# Tuning a nanobody against a RelE/ParE family toxin

The target is a type II toxin-antitoxin system RelE/ParE family toxin from Bacteroidota.

Target sequence: MELKIFWSQLAEDQLIDIFQAGVKIAKKIVTDIVDKTIDIDKNPKIGQTEELLKDRKQEFRYLVSSNYKIIYYINLETQRIVIANVFDTRQNPEKLSETK

Starting nanobody, numbered sequentially along the chain: DVQLVESGGGLVQPGGSLRLSCAASGDIYRILLMGWYRQAPGKQRELVATIRSSGKIKYADSVKGRFTISRDNAKNTVYLQMNSLRPEDTAVYYCNALIFPRDRRAREYWGQGTLVTVSS

Predicted structure:
Amino acid sequence: MELKIFWSQLAEDQLIDIFQAGVKIAKKIVTDIVDKTIDIDKNPKIGQTEELLKDRKQEFRYLVSSNYKIIYYINLETQRIVIANVFDTRQNPEKLSETK
Amino acid sequence: DVQLVESGGGLVQPGGSLRLSCAASGDIYRILLMGWYRQAPGKQRELVATIRSSGKIKYADSVKGRFTISRDNAKNTVYLQMNSLRPEDTAVYYCNALIFPRDRRAREYWGQGTLVTVSS
């Protein structure tokens, strides 16, 4: 089975927001987040279960890079790993509910 | 790899118009962000306009109402329509993009720049 990495529009916009923050470290933060996702297709269950989204059908998992949770799930119908949310853990955890 | 190629710069009188183009070519999986920065002699490079994969646009305050950014997704090309040009708009204009190549590592790319001169 070959799974492909797919970024939701929310996650893309979050990545762009980090990039456009304009500080020198922002480019490294972006590359580190993206690099963390590279091998999920080879080991889809590497991330921990996201307990704050356990009531969702997708069975969300996460990886951590810097202050960010990289929220993802496996969509077997489309054969994708969906990167659903690049969540800044410094904000209110209730905003995880915006994950689609 | 990916290359950005600008065109459309030149010499124009105050009040005139120019249209810049930037085409992205090469090993492109997805373009997240494209846009324009400019640098006048002795000044820091500044944002002019950007357009996201979502279509969301951002302008510098100094160009709002005079410049319009647009894109053609089929050509991986972004345009900057510059109207009501002023001598203060004289600068080298650089295309900038955040792109996923096929290896899916996000990278920033810059063009080599195109000179816009607005003569007084």
């Amino acid at each position: 089975m070959e799974l492909k990495i797919f970024w939701s529009q929310l996650a893309e916009d979050q990545l762009i927001d980090i990039f456009q923050a304009g500080v020198k470290i922002a480019k490294k933060i972006v590359t580190d987040i993206v690099d963390k996702t590279i091998d999920i297709d080879k080991n889809p269950k590497i991330g921990q279960t996201e307990e704050l989204l356990k009531d969702r059908k997708q069975e969300f998992r996460y990886l951590v890079s810097s202050n960010y949770k990289i929220i993802y799930y496996i969509n077997l119908e489309t054969q994708r790993i969906v990167i659903a949310n690049v969540f800044d853990t410094r904000q209110n955890p209730e905003k995880l509910s915006e994950t689609k | 790899d990916v290359q950005l190629v600008e065109s459309g710069g030149g010499l124009v009188q105050p009040g005139g118009s120019l249209r810049l183009s930037c085409a992205a070519s090469g090993d492109i999986y997805r373009i997240l962000l494209m846009g324009w920065y400019r640098q006048a002699p002795g000044k820091q490079r500044e944002l002019v306009a950007t357009i996201r994969s979502s279509g969301k646009i951002k302008y510098a305050d100094s160009v709002k109402g005079r410049f319009t950014i647009s894109r053609d997704n089929a050509k991986n090309t972004v345009y900057l329509q510059m109207n009501s040009l002023r001598p203060e708009d004289t600068a080298v204009y650089y295309c900038n993009a955040l792109i996923f190549p096929r290896d899916r590592r996000a990278r920033e790319y810059w063009g080599q720049g195109t000179l816009v001169t607005v003569s007084s």

All structures and outcomes here are model predictions, and none is an experimental measurement.

## The CDR loops and the target's Q9–Q20 helix

Problem: Binder R52, in CDR2, forms salt bridges with target D13 and D17, hydrogen-bonds to Q20 and the D13 backbone, and rests on I16. What does R52L do?

Solution: The variant is predicted to bind much more weakly, with no reliable placement on the target. Leucine probably cannot satisfy this acidic, polar patch. The starting design remains the parent.

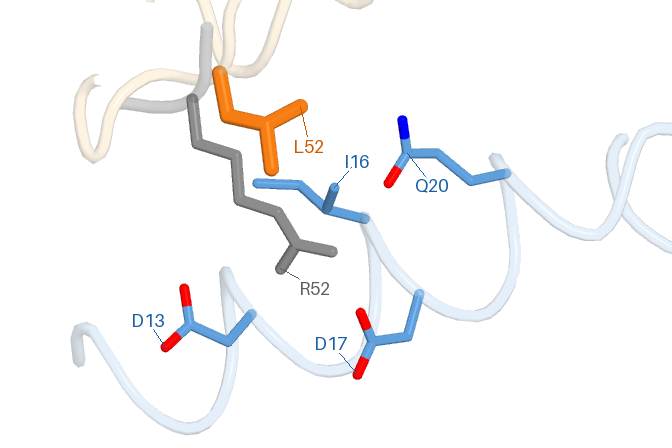
R52L beside target D13, I16, D17 and Q20, with the old side chain gray, the new one orange and target residues blue. Only one of the repeated predictions is pictured each time, with dashes for its possible hydrogen bonds; some don't hold up in repeat predictions, and the text doesn't count them.

Problem: In CDR3, binder R104 hydrogen-bonds to the backbone of target I5. How does R104G fare?

Solution: It is expected to reduce affinity. Glycine makes no lasting contact, although binder R105 gains packing against target D35. The lost bond or a floppier loop may be responsible.

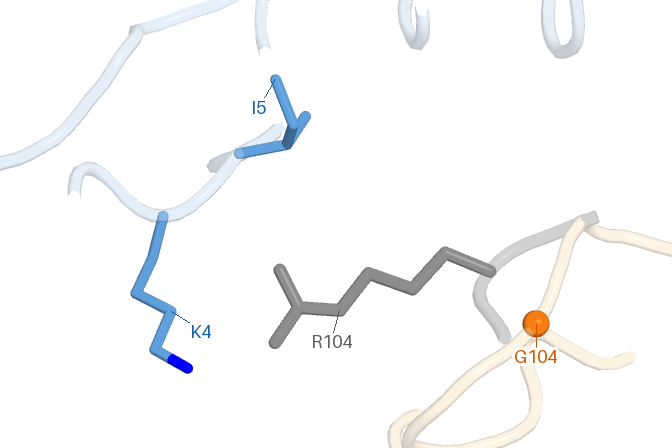
R104G near target K4 and I5.

Problem: Binder Y29 grazes target I5, binder S54 grazes target Q9 and D13, and R52 holds the acidic patch. What follows from Y29M, R52T and S54Q?

Solution: Predicted binding is much weaker. Q54 packs against and hydrogen-bonds to target Q9, but M29 has no stable partner, T52 keeps only target I16, and binder S53 loses its bond to target E12. Losing arginine is a plausible cause, though not isolated here.

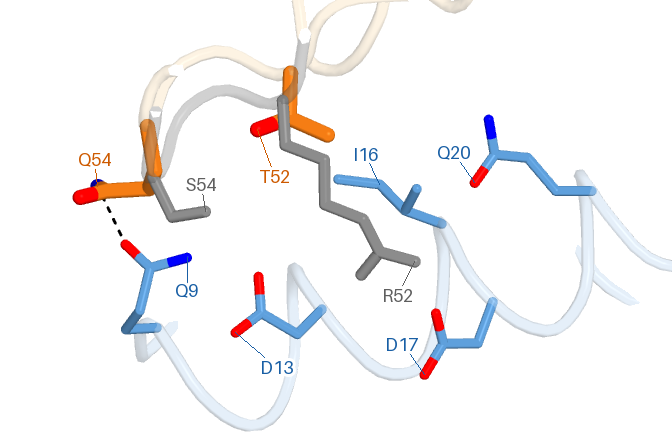
R52T and S54Q with target Q9, D13, I16, D17 and Q20.

Problem: In CDR1, binder L32 lies against target E12 and I16, and L33 against target I16, F19 and Q20. What about L32M with L33N?

Solution: The pair is expected to reduce affinity sharply. M32 keeps both partners, while N33 retains only I16. Binder A106 and E108 also lose packing against target V34 and K27, respectively. Polar asparagine probably covers the hydrophobic patch poorly.

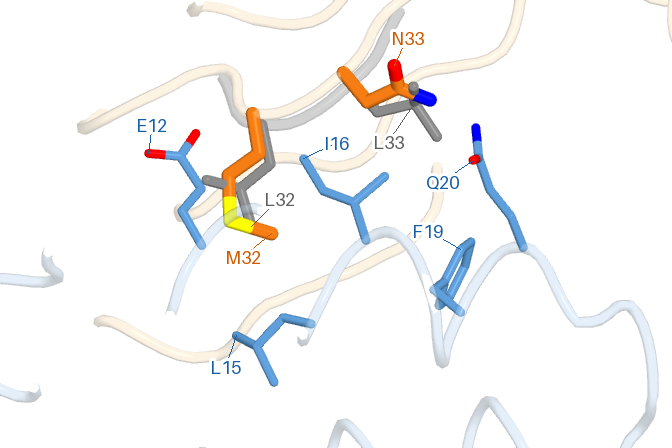
L32M and L33N with target E12, L15, I16, F19 and Q20.

Problem: Binder E108, in CDR3, packs against target F19 and K27 and forms a salt bridge with the latter. S54 skims target Q9 and D13, and R104 bonds to target I5. How do S54E, R104W and E108L fare together?

Solution: This variant is predicted to bind far more weakly, and its position is uncertain. Removing a salt bridge and placing glutamate near target D13 could both contribute.

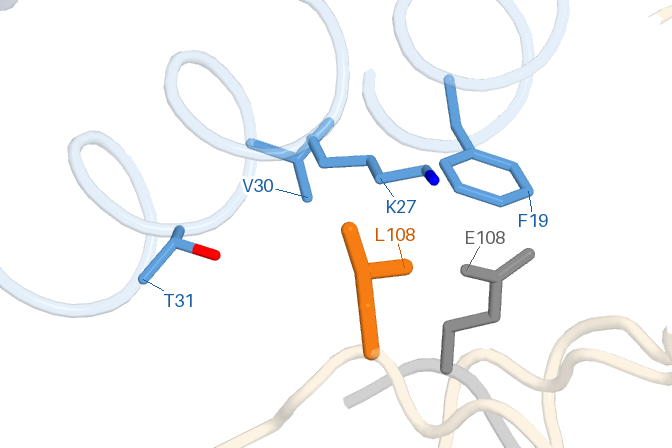
E108L with target F19, K27, V30 and T31.

Problem: Binder L33 covers target I16, F19 and Q20. What does L33N do alone?

Solution: It is expected to reduce affinity. Again only the I16 contact survives, suggesting that this position needs a nonpolar side chain reaching F19. The drop is smaller than for the earlier pair, so L32M apparently adds a cost there.

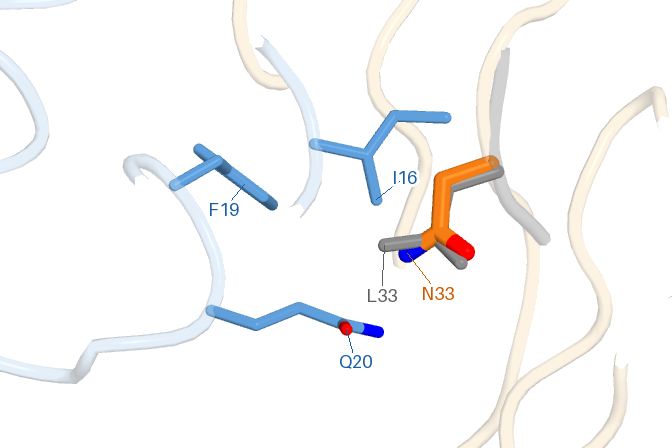
L33N against target I16, F19 and Q20.

Problem: Binder Y29 lightly touches target I5, as S54 does target Q9 and D13. What is the effect of Y29F with S54K?

Solution: The variant is predicted to bind more weakly. F29 has no steady partner and K54 leans on target Q9, while binder R52 loses its bond to the target D13 backbone. A second positive charge nearby may disturb the arginine.

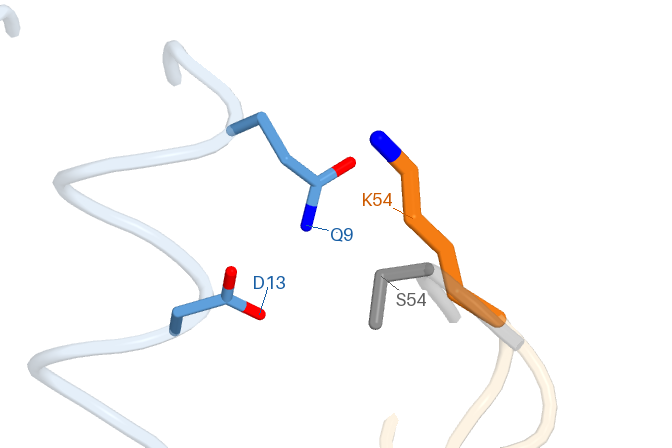
S54K beside target Q9 and D13.

Problem: Binder S53 hydrogen-bonds to target E12, L33 covers target I16, F19 and Q20, and E108 meets target F19 and K27. What do L33P, S53Y and E108I do?

Solution: Together they are expected to reduce affinity greatly, and no dependable complex emerges. Proline may strain the backbone, tyrosine may crowd its site, and isoleucine cannot form a salt bridge.

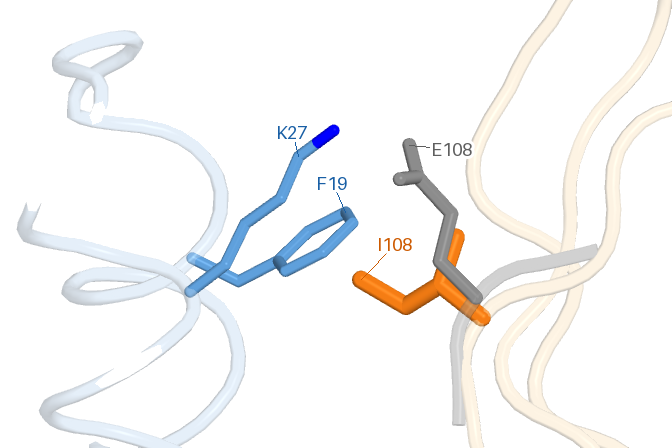
E108I, overlaid on the parent's pose, with target F19 and K27.

## Around target W7, Q20 and the K27–I38 helix

Problem: Binder R30, in CDR1, packs against target E12 and forms a salt bridge with it. In CDR3, F100 touches target W7 and V34, and A106 touches V34. What comes of R30I, F100I and A106V?

Solution: The variant is predicted to bind more tightly and becomes the parent. Binder I30 settles on target W7, which I100 only brushes, and V106 spans target V30, T31 and V34. Binder Y29 and R104 gain hydrogen bonds to the backbones of target I5 and I38, respectively, while E108 loses packing against target K27. Broader nonpolar coverage may outweigh the losses, but no single mutation can be credited.

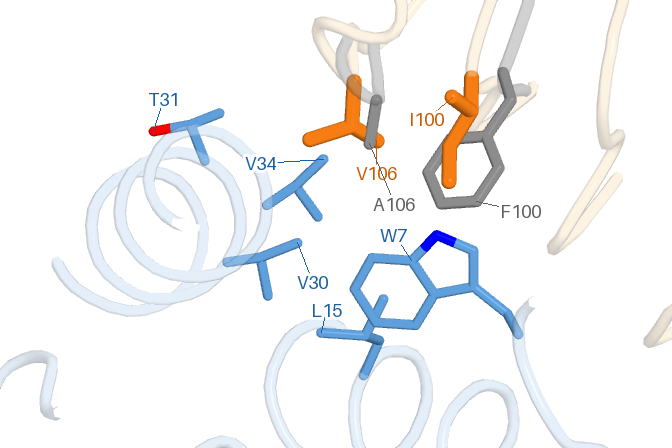
A106V and F100I with target W7, L15, V30, T31 and V34.

Problem: Binder Y29 now bonds to the target I5 backbone, while R102 in CDR3 has no stable contact. How does Y29F with R102S compare?

Solution: The pair is expected to enhance affinity, and both mutations carry forward. F29 merely grazes target I5, S102 has no steady partner, and binder V106 loses target T31. These contacts do not explain the gain.

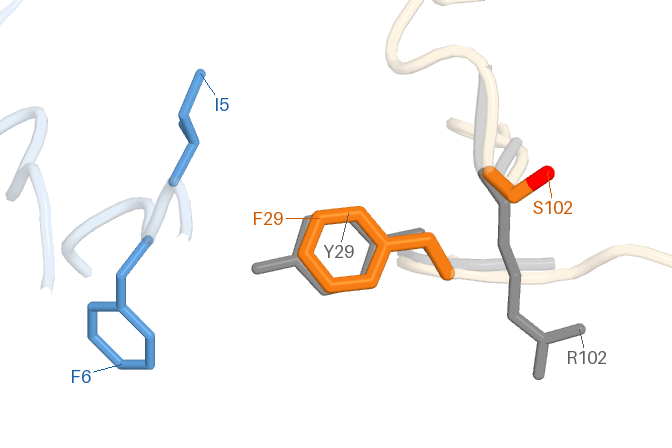
Y29F and R102S with target I5 and F6.

Problem: Binder T50 hydrogen-bonds to target Q20, while R105 pairs with target D35 and rests on target I38. What happens with T50L and R105N?

Solution: Much weaker binding is predicted, without a trustworthy pose. Leucine lacks the hydroxyl and asparagine the charge, so the variant probably loses a polar anchor on each helix.

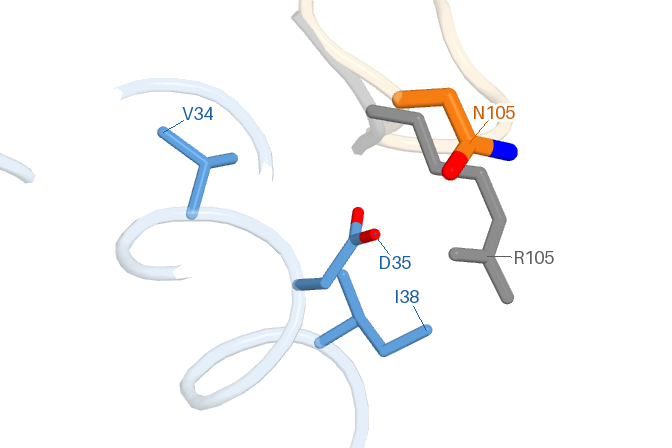
R105N, overlaid on the parent's pose, with target V34, D35 and I38.

Problem: Binder K58, in CDR2, only just reaches target Q20. What does K58N do?

Solution: It is expected to reduce affinity sharply. N58 makes no lasting contact, and binder L33 loses target F19. Lysine may support the interface indirectly, but the contacts hardly explain so large a drop.

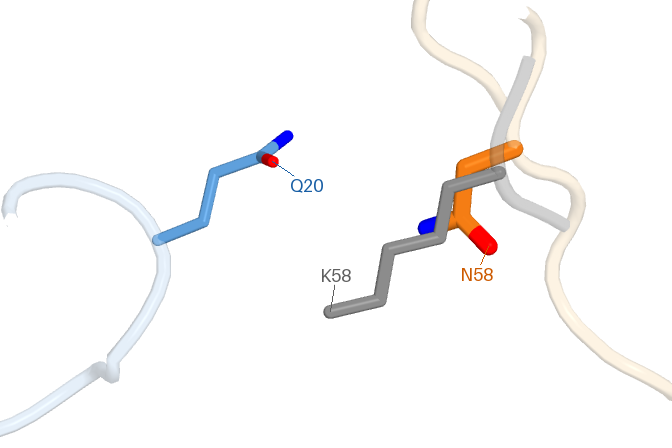
K58N near target Q20.

Problem: Binder V106 sits against target V30 and V34. How does V106T fare?

Solution: The variant is predicted to bind far more weakly. T106 keeps only target V30. Binder I100 picks up target V34, but R104 loses its bond to target I38. Threonine resembles valine in shape, so its hydroxyl probably suits this nonpolar surface poorly.

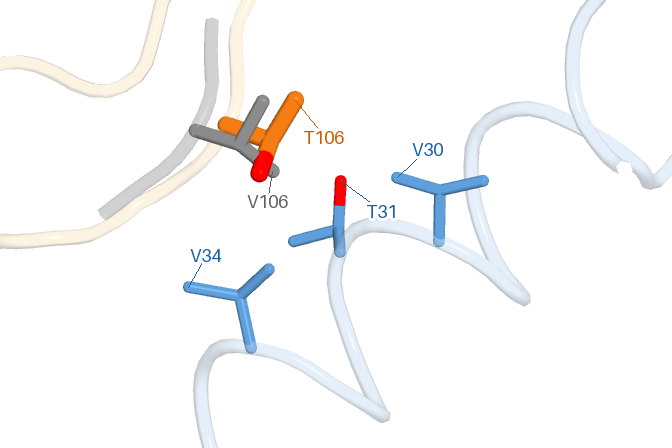
V106T with target V30, T31 and V34.

## The surface from target W7 to F19

Problem: Binder L32 contacts target E12 and I16, L98 contacts target F19, and I100 brushes target W7. What follows from L32W, L98I and I100V?

Solution: The combination is expected to reduce affinity. W32 adds target W7 and L15, I98 adds target I16, and binder R105 gains target V34. However, V100 has no stable contact, binder I30 loses W7, and binder L33 loses target F19 and Q20. The bulky tryptophan may displace its neighbors.

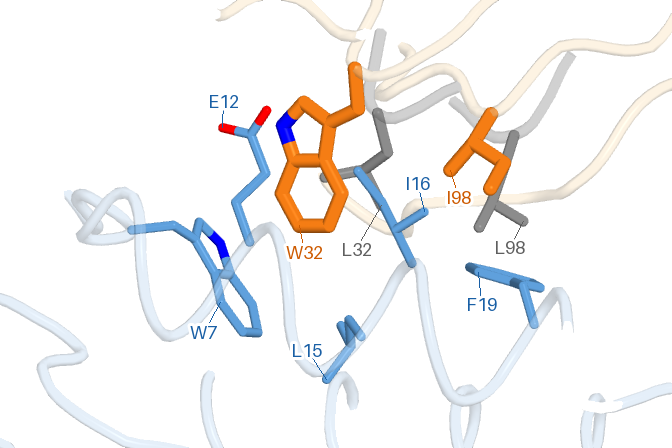
L32W and L98I with target W7, E12, L15, I16 and F19.

Problem: Binder I30 rests on target W7, R52 holds the acidic patch, and E108 engages target F19 and K27. What do I30K, R52W and E108W do?

Solution: This variant is predicted to bind much more weakly and cannot be placed reliably. The tryptophans cannot replace the salt bridges, and lysine may suit W7 less well than isoleucine does.

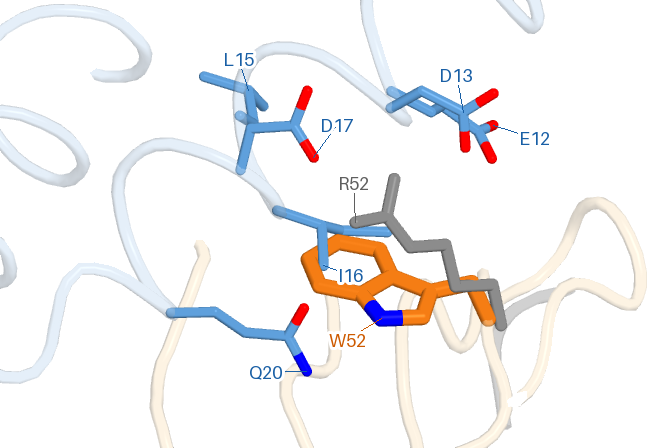
R52W, overlaid on the parent's pose, with target E12, D13, L15, I16, D17 and Q20.

Problem: Binder P101, in CDR3, has no persistent target contact. What is the effect of P101L?

Solution: It is expected to enhance affinity, giving a new parent. L101 has no steady contact either, but neighboring I100 now packs against target W7. Removing proline's backbone constraint may let the loop settle better.

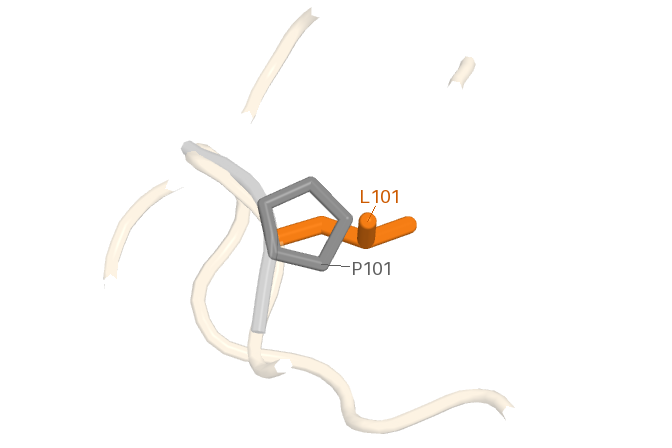
P101L, with no target residue close enough to draw.

Problem: Binder R52 still engages target D13, I16, D17 and Q20, and I100 lies on target W7. How does R52H with I100L compare?

Solution: The variant is predicted to bind far more weakly. L100 keeps W7 and binder I30 gains target E12, but H52 retains only I16 and Q20. Histidine, shorter and mostly neutral, probably cannot hold the two aspartates.

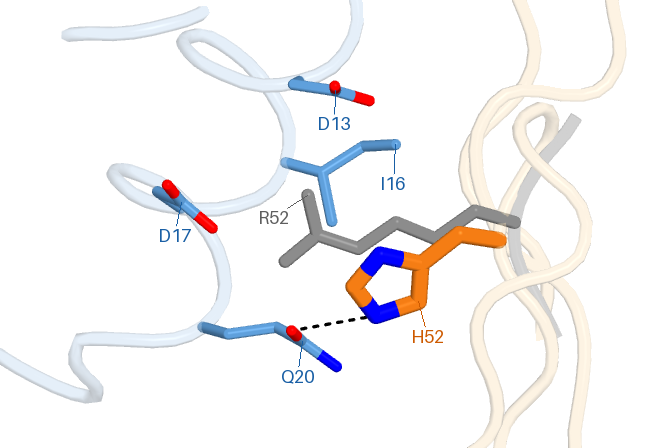
R52H with target D13, I16, D17 and Q20.

## The whole interface

The best design carries Y29F, R30I, F100I, P101L, R102S and A106V, and is predicted to bind much more tightly than the starting nanobody.

Final sequence: DVQLVESGGGLVQPGGSLRLSCAASGDIFIILLMGWYRQAPGKQRELVATIRSSGKIKYADSVKGRFTISRDNAKNTVYLQMNSLRPEDTAVYYCNALIILSDRRVREYWGQGTLVTVSS

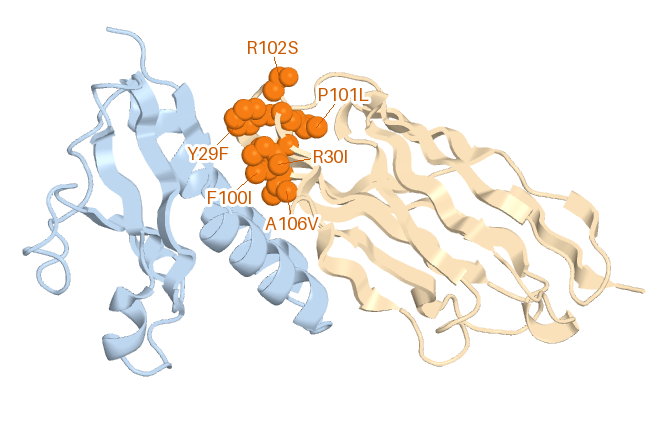
The final complex, with the target pale blue, the binder pale orange and side chains that differ from the start as orange spheres.

Along the target's Q9–Q20 helix, the predictions favor arginine at binder position 52, facing target D13 and D17. Binder T50 and S53 add hydrogen bonds to target Q20 and E12, while leucines 32, 33 and 98 cover target I16 and F19.

Elsewhere they favor branched nonpolar side chains: binder I30 and I100 on target W7, and V106 on target V30, T31 and V34. Charged residues complete the modelled interface, with binder R104, R105 and E108 pairing with target D41, D35 and K27, respectively. Binder K58 and L101 are also favored despite little direct contact.

The predictions argue against replacing R52, putting polar residues at binder positions 33 or 106, and adding bulk that costs neighboring residues their contacts.